Side-chain swaps in a minibinder against a TusA family sulfurtransferase

The binder covered a surface formed by one helix of the target, the neighboring strands and the loop at its N-terminus. The target was a sulfurtransferase TusA family protein from Gammaproteobacteria, possibly a single domain of it, and the binder was a helical protein of 84 residues. All structures and binding effects described here came from prediction, and none was measured.

Target sequence: MGLFTKKTTNKVSSDSDNDSTIALDNGNVINITRTIDCLGFSCPRPQLMAKGAMNDAKSGDIIKIVIDNPTSMESLASMQSELNSMHLGTVFSDQSWKVLLQKN

Starting binder: SREAARRLARMLRRAYRGFLEYYRLWLRNKDRGAEEEKEQLKQAYVLARWALRQIVQAAPDSEEAREARRIFEEIERKYRYVVQ

Structure prediction before any mutation:
């Protein structure tokens, strides 16, 4: 992984806060139902974790996936049909991406 | 916004420096496999492609967008050689 997380970081801000909000780069603020921590993982683990979370999610739930691997981030953003979801956006902050998917 | 584009451009410049470091290591070690270097080059390529798209969306026709295009072209040229 080395591009942003040399030296490993590691304090994972793990949290499944239903009422958390995040601002998209276009300014829209959305309420997050669940956060999934995928820091440090590469394919296929983030994809499997996302599938599990989406299977558990109810229609309208917004899942935030936190990830620091570029290829996995792009894969998750493109999986919206497979996950029966809509990609609301992807935000980069604090050395990781937040991929936001809303369950259909 | 132009501020978002400036942040992304700083990230892209860092990624490019890292790309060049791994590219030199890959050149040195490719006859011995160099699979970790190759993976890091792939990650930097994908990040640069993503960052270019975001910069162009946030600040089209900006100096940041022009710089990001130049950086990505260099990364793409080298990475194409890596994956042949």
């Amino acid at each position: 992984m080395g591009l942003f997380t040399k030296k490993t970081t590691n304090k994972v801000s793990s949290d499944s806060d239903n009422d958390s909000t995040i601002a998209l780069d276009n300014g829209n603020v959305i309420n997050i139902t669940r956060t999934i921590d995928c820091l440090g993982f590469s394919c296929p683990r983030p994809q499997l974790m996302a599938k599990g979370a989406m299977n558990d999610a109810k229609s309208g739930d917004i899942i935030k996936i936190v990830i620091d691997n570029p290829t996995s981030m792009e894969s998750l953003a493109s999986m919206q049909s497979e996950l029966n979801s809509m990609h609301l956006g992807t935000v980069f902050s604090d050395q990781s991406w937040k991929v936001l998917l809303q369950k259909n | 916004s132009r501020e978002a584009a400036r942040r992304l451009a700083r990230m892209l410049r860092r990624a490019y420096r890292g790309f060049l470091e791994y590219y030199r290591l890959w050149l040195r070690n490719k006859d011995r496999g160099a699979e970790e270097e190759k993976e890091q080059l792939k990650q930097a390529y994908v990040l640069a492609r993503w960052a270019l798209r975001q910069i162009v969306q946030a600040a089209p026709d900006s100096e940041e967008a022009r710089e990001a295009r130049r950086i990505f072209e260099e990364i793409e040229r080298k990475y194409r050689y890596v994956v042949q």

At the start, binder helix 2 supplied most of the contacts. Its Lys42, Gln43 and Val46 lay against the target helix around Pro70 and Thr71, while its Arg49 and Arg53 formed salt bridges with target Glu74. Binder Met11, Leu47 and Trp50 met a hydrophobic patch made of target Phe4, Pro70, Met73, Phe92 and Trp97. In each round, a script made swaps in the binder, and the variant was compared with the current lead, the best design up to then.

Round 1. A4R, Q43N and A44G were applied to the starting design. Binder Ala4 had no stable contact, Gln43 packed against target Pro70 and Thr71 and hydrogen-bonded to the latter, and Ala44 grazed target Leu3. The variant was superior by the score and became the current lead. Arg4 formed a salt bridge with target Asp25, and the shorter Asn43 still reached Pro70 and bonded to Thr71, although binder Lys42 and Val46 stopped packing there. The new charge pair may have helped, but the three swaps were not tested separately.

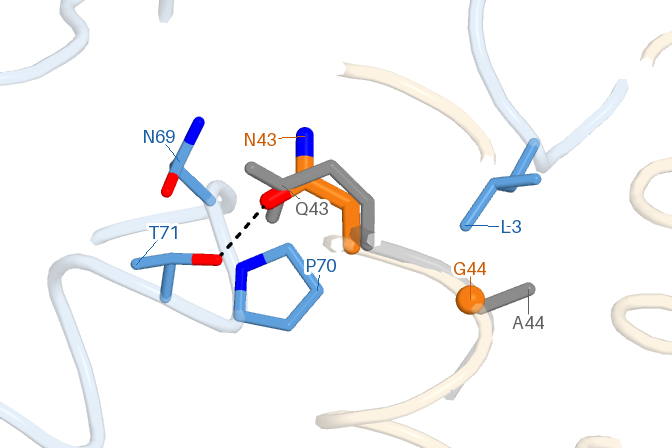
Q43N and A44G near target Leu3, Pro70 and Thr71, with old side chains in gray, new ones in orange and target residues in blue. Dashes in these pictures mark polar contacts in a single prediction; the text follows the consensus of the predictions, so the two can differ.

Round 2. R14K and F19L in helix 1 came with N43H in helix 2. Binder Arg14 had lightly touched target Leu3, Phe4 and Gln95, Phe19 had brushed Leu3, and Asn43 had held Pro70 and Thr71. By the score, this design was far inferior. No reliable complex was predicted, so its contacts could not be read. A histidine ring may have fitted poorly where the small amide had been, though either other swap could have been responsible.

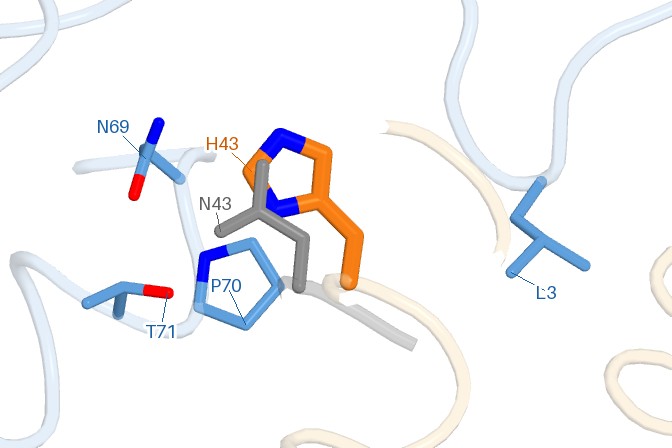
N43H beside target Asn69, Pro70 and Thr71.

Round 3. A15L, E21I and N43M replaced binder Ala15, which rested on target Phe4, Glu21, which skimmed target Met1, and Asn43, the partner of target Thr71. The result was far inferior, again without a trustworthy binding position. Methionine could not have reproduced the amide's hydrogen bonding, and leucine may have crowded Phe4.

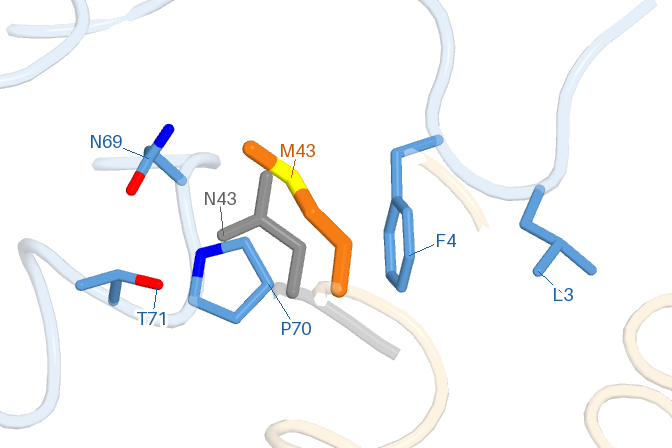
N43M with target Phe4, Pro70 and Thr71.

Round 4. The swaps were E21R, V46I and I75V. Binder Glu21 had only grazed target Met1, Val46 packed against target Pro70 and Glu74, and Ile75 in helix 3 had no lasting contact. This combination proved superior by the score and took over as the current lead. Arg21 hydrogen-bonded to the backbone of target Gly2, and Ile46, one carbon larger than valine, added packing against Thr71. Val75 stayed off the interface. Either new contact could have contributed.

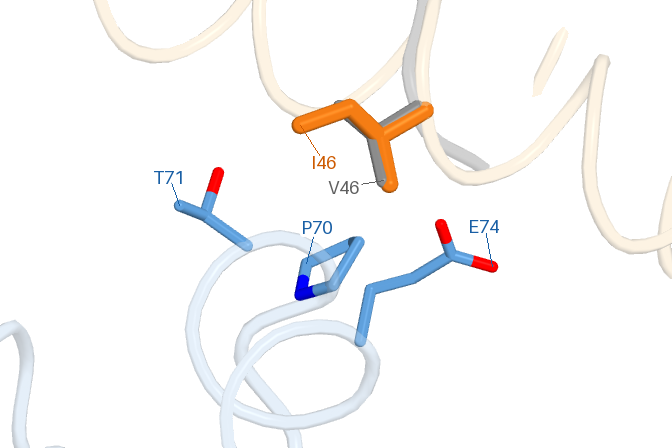
V46I against target Pro70, Thr71 and Glu74.

Round 5. A9L enlarged a helix 1 residue that had no regular contact with the target. The score was essentially unchanged, and the swap was not kept. Leu9 found no partner either, so its added hydrophobic surface presumably had nothing to offer the interface. Binder Arg14 lost a hydrogen bond to target Gln95 at no evident cost.

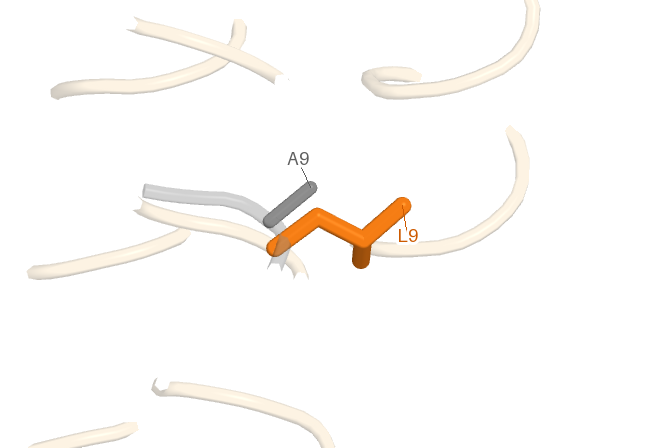
A9L, with no target residue near enough to be drawn.

Round 6. E74D shortened the binder's own Glu74, a helix 3 residue with no steady target contact. The variant came out level with the current lead, which stayed in place. Asp74 kept the negative charge and remained off the interface, which probably explained the indifference.

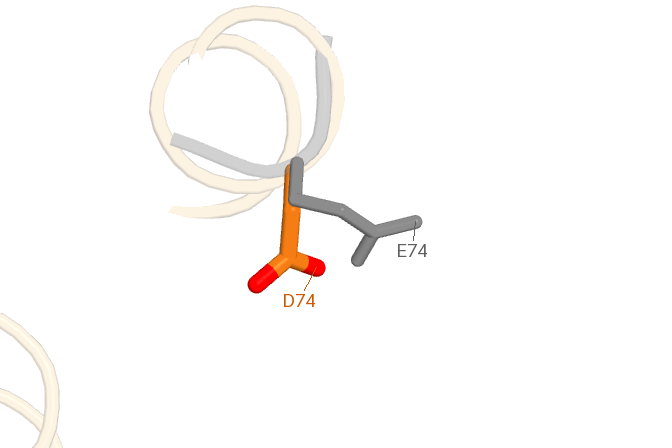
E74D in the binder, with no target residue in drawing range.

Round 7. R14Q, A15R and R49Q altered both contact helices. In the current lead, Arg14 packed against target Phe4 and hydrogen-bonded to Gln95, Ala15 also touched Phe4, and Arg49 paired with target Glu74. The score placed the variant as inferior. Arg15 picked up the bond to Gln95, but neither glutamine held a contact, and the binder shifted, taking its Met11 off Phe4. One replacement hydrogen bond apparently could not make up for the lost packing and salt bridge.

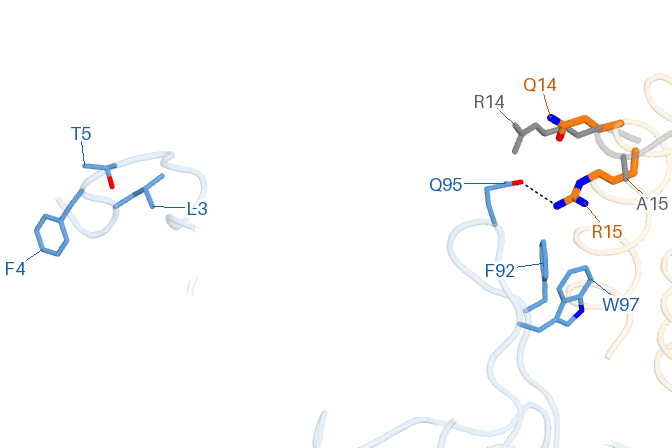
A15R and R14Q near target Phe4, Phe92 and Gln95.

Round 8. R14E, A15K and R49K revisited the same binder residues, two that lay on target Phe4 and one that paired with target Glu74. This set was also inferior by the score. Glu14 and Lys15 only brushed target Gln95, and Lys49 formed no salt bridge despite keeping the charge. The binder moved, and its Met11 and Leu47 both left Phe4, suggesting again that the packing around this ring mattered.

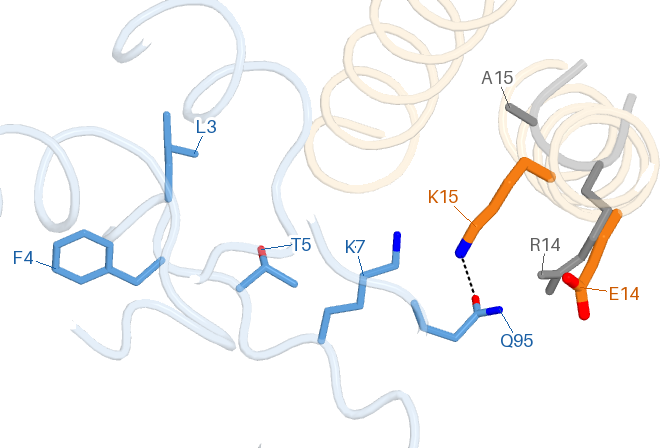
R14E and A15K near target Phe4, Thr5 and Gln95.

Round 9. F19L, Q40M and N43Q were combined. Binder Phe19 had grazed target Leu3, Gln40 had grazed Gly2 and Leu3, and Asn43 had packed against Pro70 while bonding to the side chain and backbone of Thr71. The design was inferior to the current lead. Yet Gln43 kept those contacts, Leu19 still brushed Leu3, and Met40 gained packing against Gly2 and Leu3. Binder Arg14 lost its bond to target Gln95, but that had been harmless in round 5, so the contacts did not explain the decline.

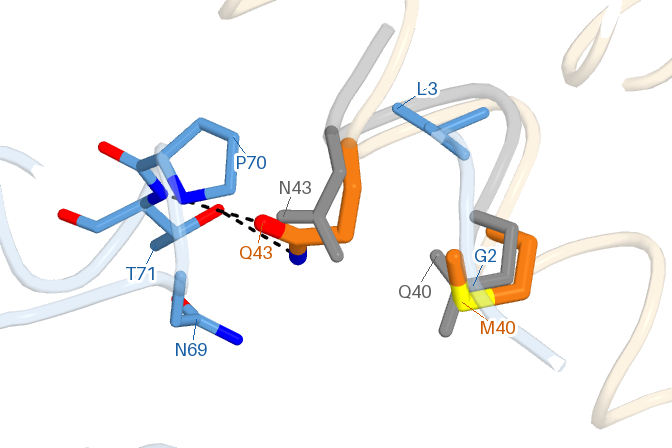
N43Q and Q40M with target Gly2, Leu3, Pro70 and Thr71.

Round 10. A15F, K42I and L47S changed binder Ala15 on target Phe4, Lys42 at the edge of Thr71, and Leu47, which spanned Phe4, Pro70 and Trp97. The score marked the result as far inferior. Ser47 reached only Trp97, Phe15 settled on target Phe92 instead of Phe4, and Ile42 remained marginal. The binder shifted, and its Met11 and Arg14 also left Phe4. A small polar serine probably underfilled the hydrophobic patch, while the added ring may have displaced helix 1.

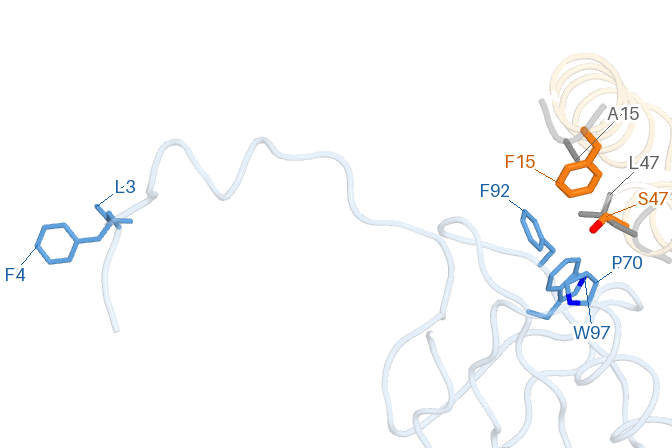
L47S and A15F among target Phe4, Pro70, Phe92 and Trp97.

Round 11. F19W, L47A and R49F were made together. Binder Phe19 had sat at the fringe of target Leu3, Leu47 in the hydrophobic patch, and Arg49 opposite target Glu74. The variant was far inferior by the score, and the prediction gave no dependable complex. Alanine would have removed most of the leucine's packing surface, and phenylalanine could not have paired with the acid, so several causes were plausible.

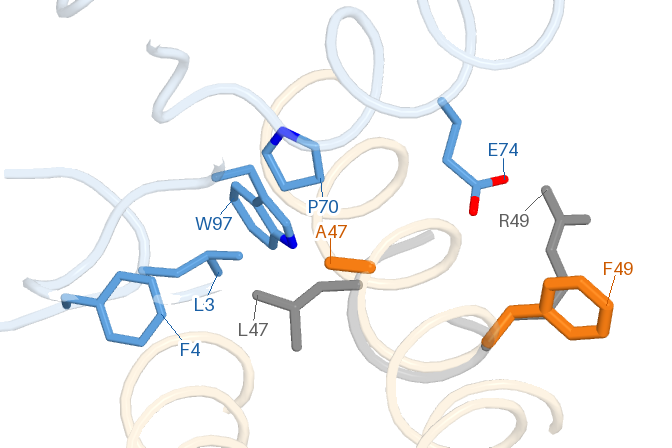
L47A and R49F, laid onto the earlier design's pose, near target Phe4, Pro70, Glu74 and Trp97.

Round 12. R4E, G18D and R21Y all fell in helix 1. Binder Arg4 had paired with target Asp25, Gly18 had skimmed Leu3, and Arg21 had bonded to the Gly2 backbone. An inferior score followed. Glu4 put a negative charge near Asp25, Asp18 only brushed the target's first three residues, and Tyr21 held nothing. The binder slid, gaining a bond from its Arg7 to the target Phe92 backbone while its Met11 and Arg14 left Phe4. Charge repulsion may have contributed.

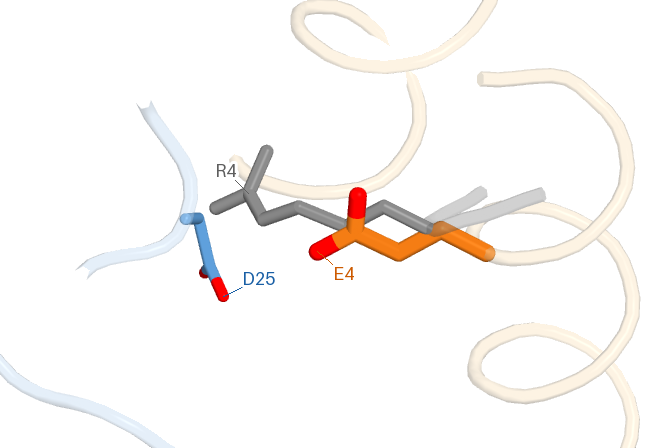
R4E opposite target Asp25.

Round 13. The round brought Y22R, I46V and L47F. Binder Tyr22 had packed against target Gly2 and Leu3 and bonded to the Gly2 backbone, Ile46 had covered Pro70, Thr71 and Glu74, and Leu47 had occupied the hydrophobic patch. The design ranked as inferior. Arg22 made no stable contact and Val46 lost Thr71. Phe47 kept the leucine's partners and added Leu3, but the binder shifted and its Met11 and Arg14 came off Phe4. Extra bulk in helix 2 may have cost helix 1 its fit.

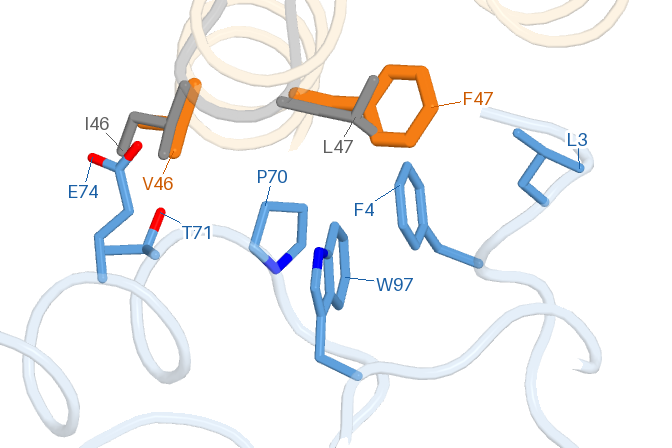
L47F and I46V with target Phe4, Pro70, Thr71, Glu74 and Trp97.

Round 14. R4K, F19N and L47Q replaced the binder's partner for target Asp25, its light contact with Leu3, and its link between Phe4, Pro70 and Trp97. By the score, the variant was far inferior. Lys4 preserved the salt bridge, but Asn19 had no contact, and Gln47 lost Phe4, as did binder Met11 and Arg14 in a shifted complex. A polar amide in the hydrophobic patch was a likely cause, though Phe19 may also have mattered.

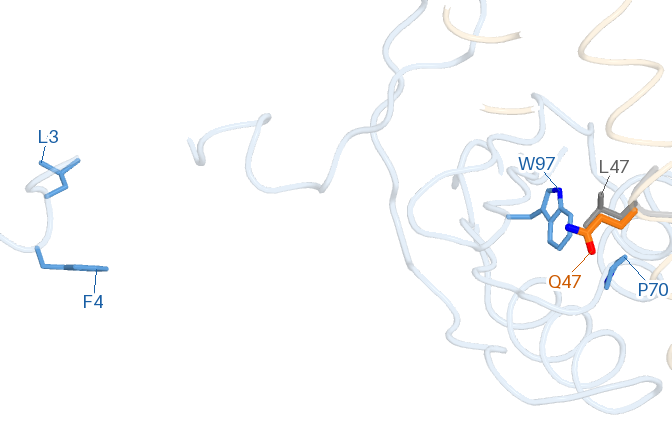
L47Q among target Leu3, Phe4, Pro70 and Trp97.

Round 15. R4N, R21D and Q40K changed binder Arg4, paired with target Asp25, Arg21, bonded to Gly2, and Gln40, which skimmed Gly2 and Leu3. The score stayed about the same, and the current lead was retained. Asn4 merely grazed Asp25, and the other two new residues held no contact. Elsewhere, binder Arg7 bonded to the target Phe92 backbone, Leu8 packed against Phe92, and Trp50 reached Thr90. Either these gains offset the losses, or the two arginine contacts were worth little.

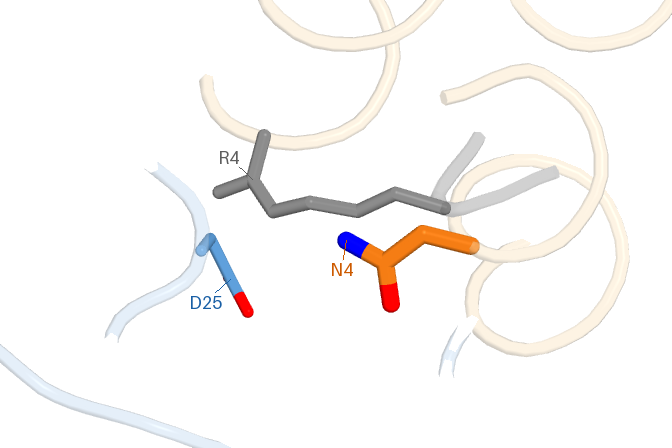
R4N next to target Asp25.

Round 16. A15P, Y22Q and E39D altered binder Ala15 on target Phe4, Tyr22 on Gly2 and Leu3, and Glu39, which lightly touched target Ser42 and Asn69. This design was far inferior to the current lead. None of the new residues kept a contact, and the binder moved, its Met11 and Arg14 leaving Phe4. Proline probably distorted helix 1, and glutamine lacked the ring that had lain on the target's N-terminal loop.

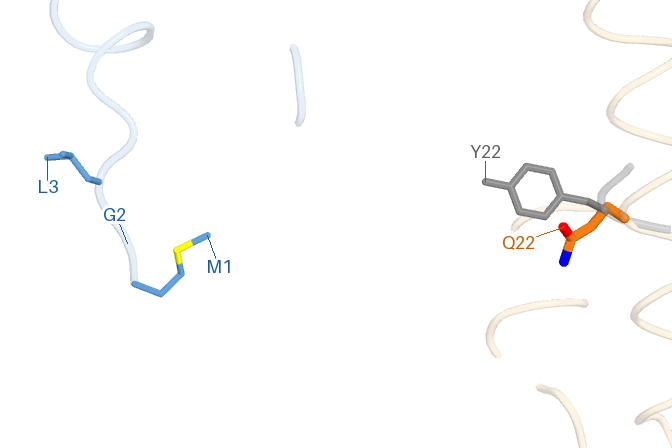
Y22Q near target Met1, Gly2 and Leu3.

Round 17. R4V, F19R and I46L were introduced where the binder had paired with target Asp25, brushed Leu3, and packed along Pro70, Thr71 and Glu74. The outcome was far inferior by the score, with no credible binding position to inspect. Round 15 had tolerated losing the salt bridge, so a charge at position 19 or the different branching of Leu46 seemed likelier causes.

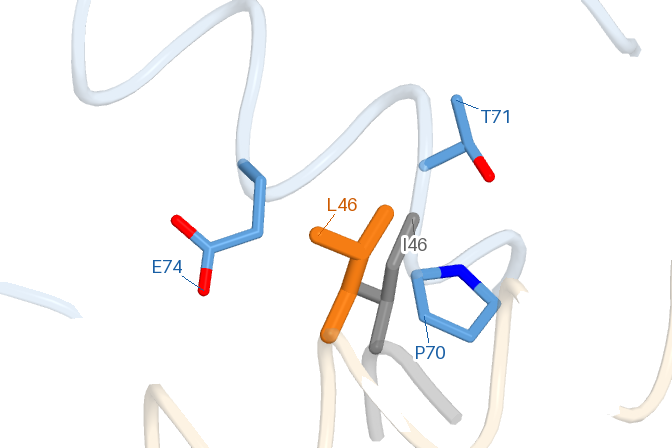
I46L against target Pro70, Thr71 and Glu74.

Round 18. L47F was tested alone, replacing the binder leucine that touched target Phe4, Pro70 and Trp97. The single swap was far inferior. Phe47 kept all three partners and added Phe92, but binder Arg4 lost its packing on target Asp25 and Arg14 its bond to Gln95. Those losses had been tolerated before and did not explain so large a drop. The rigid ring probably fitted the patch less well than leucine, despite touching more of it.

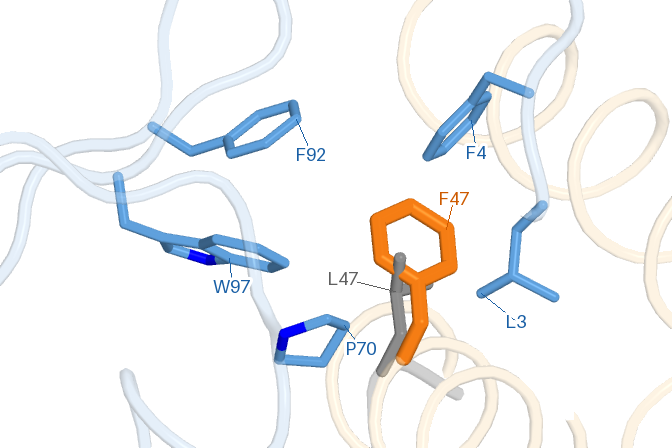
L47F among target Phe4, Pro70, Phe92 and Trp97.

Round 19. Q54N shortened a helix 2 residue that made no steady contact with the target. The variant was superior by the score and became the current lead. Asn54 had no stable contact either, but binder Leu8 now packed against target Phe92. The shorter side chain may have let helix 1 settle closer, although the contacts gave no direct explanation.

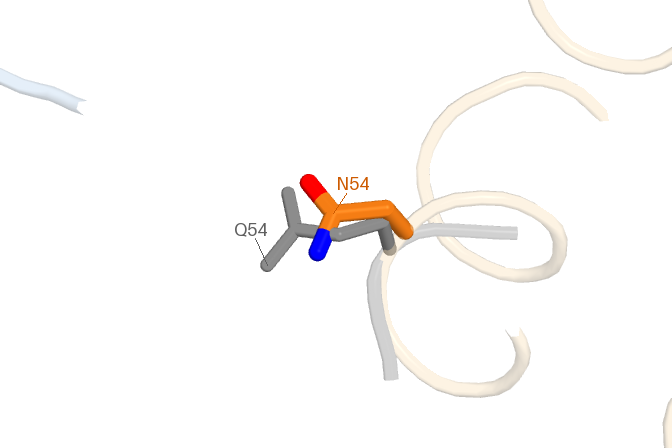
Q54N, with no target residue close enough to be shown.

The round 19 design was the best overall, far superior to the start by the score and with a confidently predicted interface. It carried A4R, E21R, Q43N, A44G, V46I, Q54N and I75V.

Final binder: SRERARRLARMLRRAYRGFLRYYRLWLRNKDRGAEEEKEQLKNGYILARWALRNIVQAAPDSEEAREARRIFEEVERKYRYVVQ

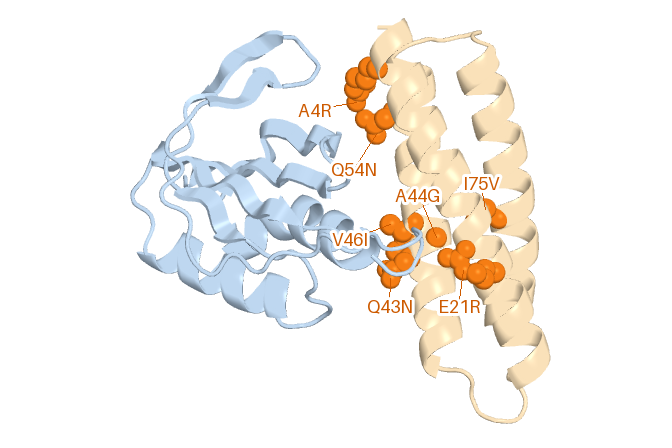
The whole final complex, with the target in pale blue, the binder in pale orange and the side chains that differ from the start as orange spheres.

The predictions favored, above all, a well-fitted hydrophobic center over target Phe4, Pro70, Met73, Phe92 and Trp97, supplied by binder Leu8, Met11, Ala15, Leu47 and Trp50. Position 47 did best as leucine. Phenylalanine was inferior on its own, and smaller or polar residues appeared only in far inferior designs. Every variant that replaced Ala15 was also inferior, and every shifted complex had lost packing on target Phe4.

Along the target helix, the predictions favored a small amide at binder position 43 for Thr71, isoleucine at 46, and Arg53 opposite Glu74. On the N-terminal loop, they favored Tyr22 against target Gly2 and Arg14 over Phe4. Binder Phe19 and Arg49 also seemed worth keeping, since all their replacements came in inferior designs, though always with other swaps. At the edge, Arg4 suited target Asp25 but appeared dispensable, and asparagine was preferred to glutamine at 54. The changes to avoid, on these predictions, were an acid facing Asp25, proline within helix 1, and added bulk or polarity around Phe4.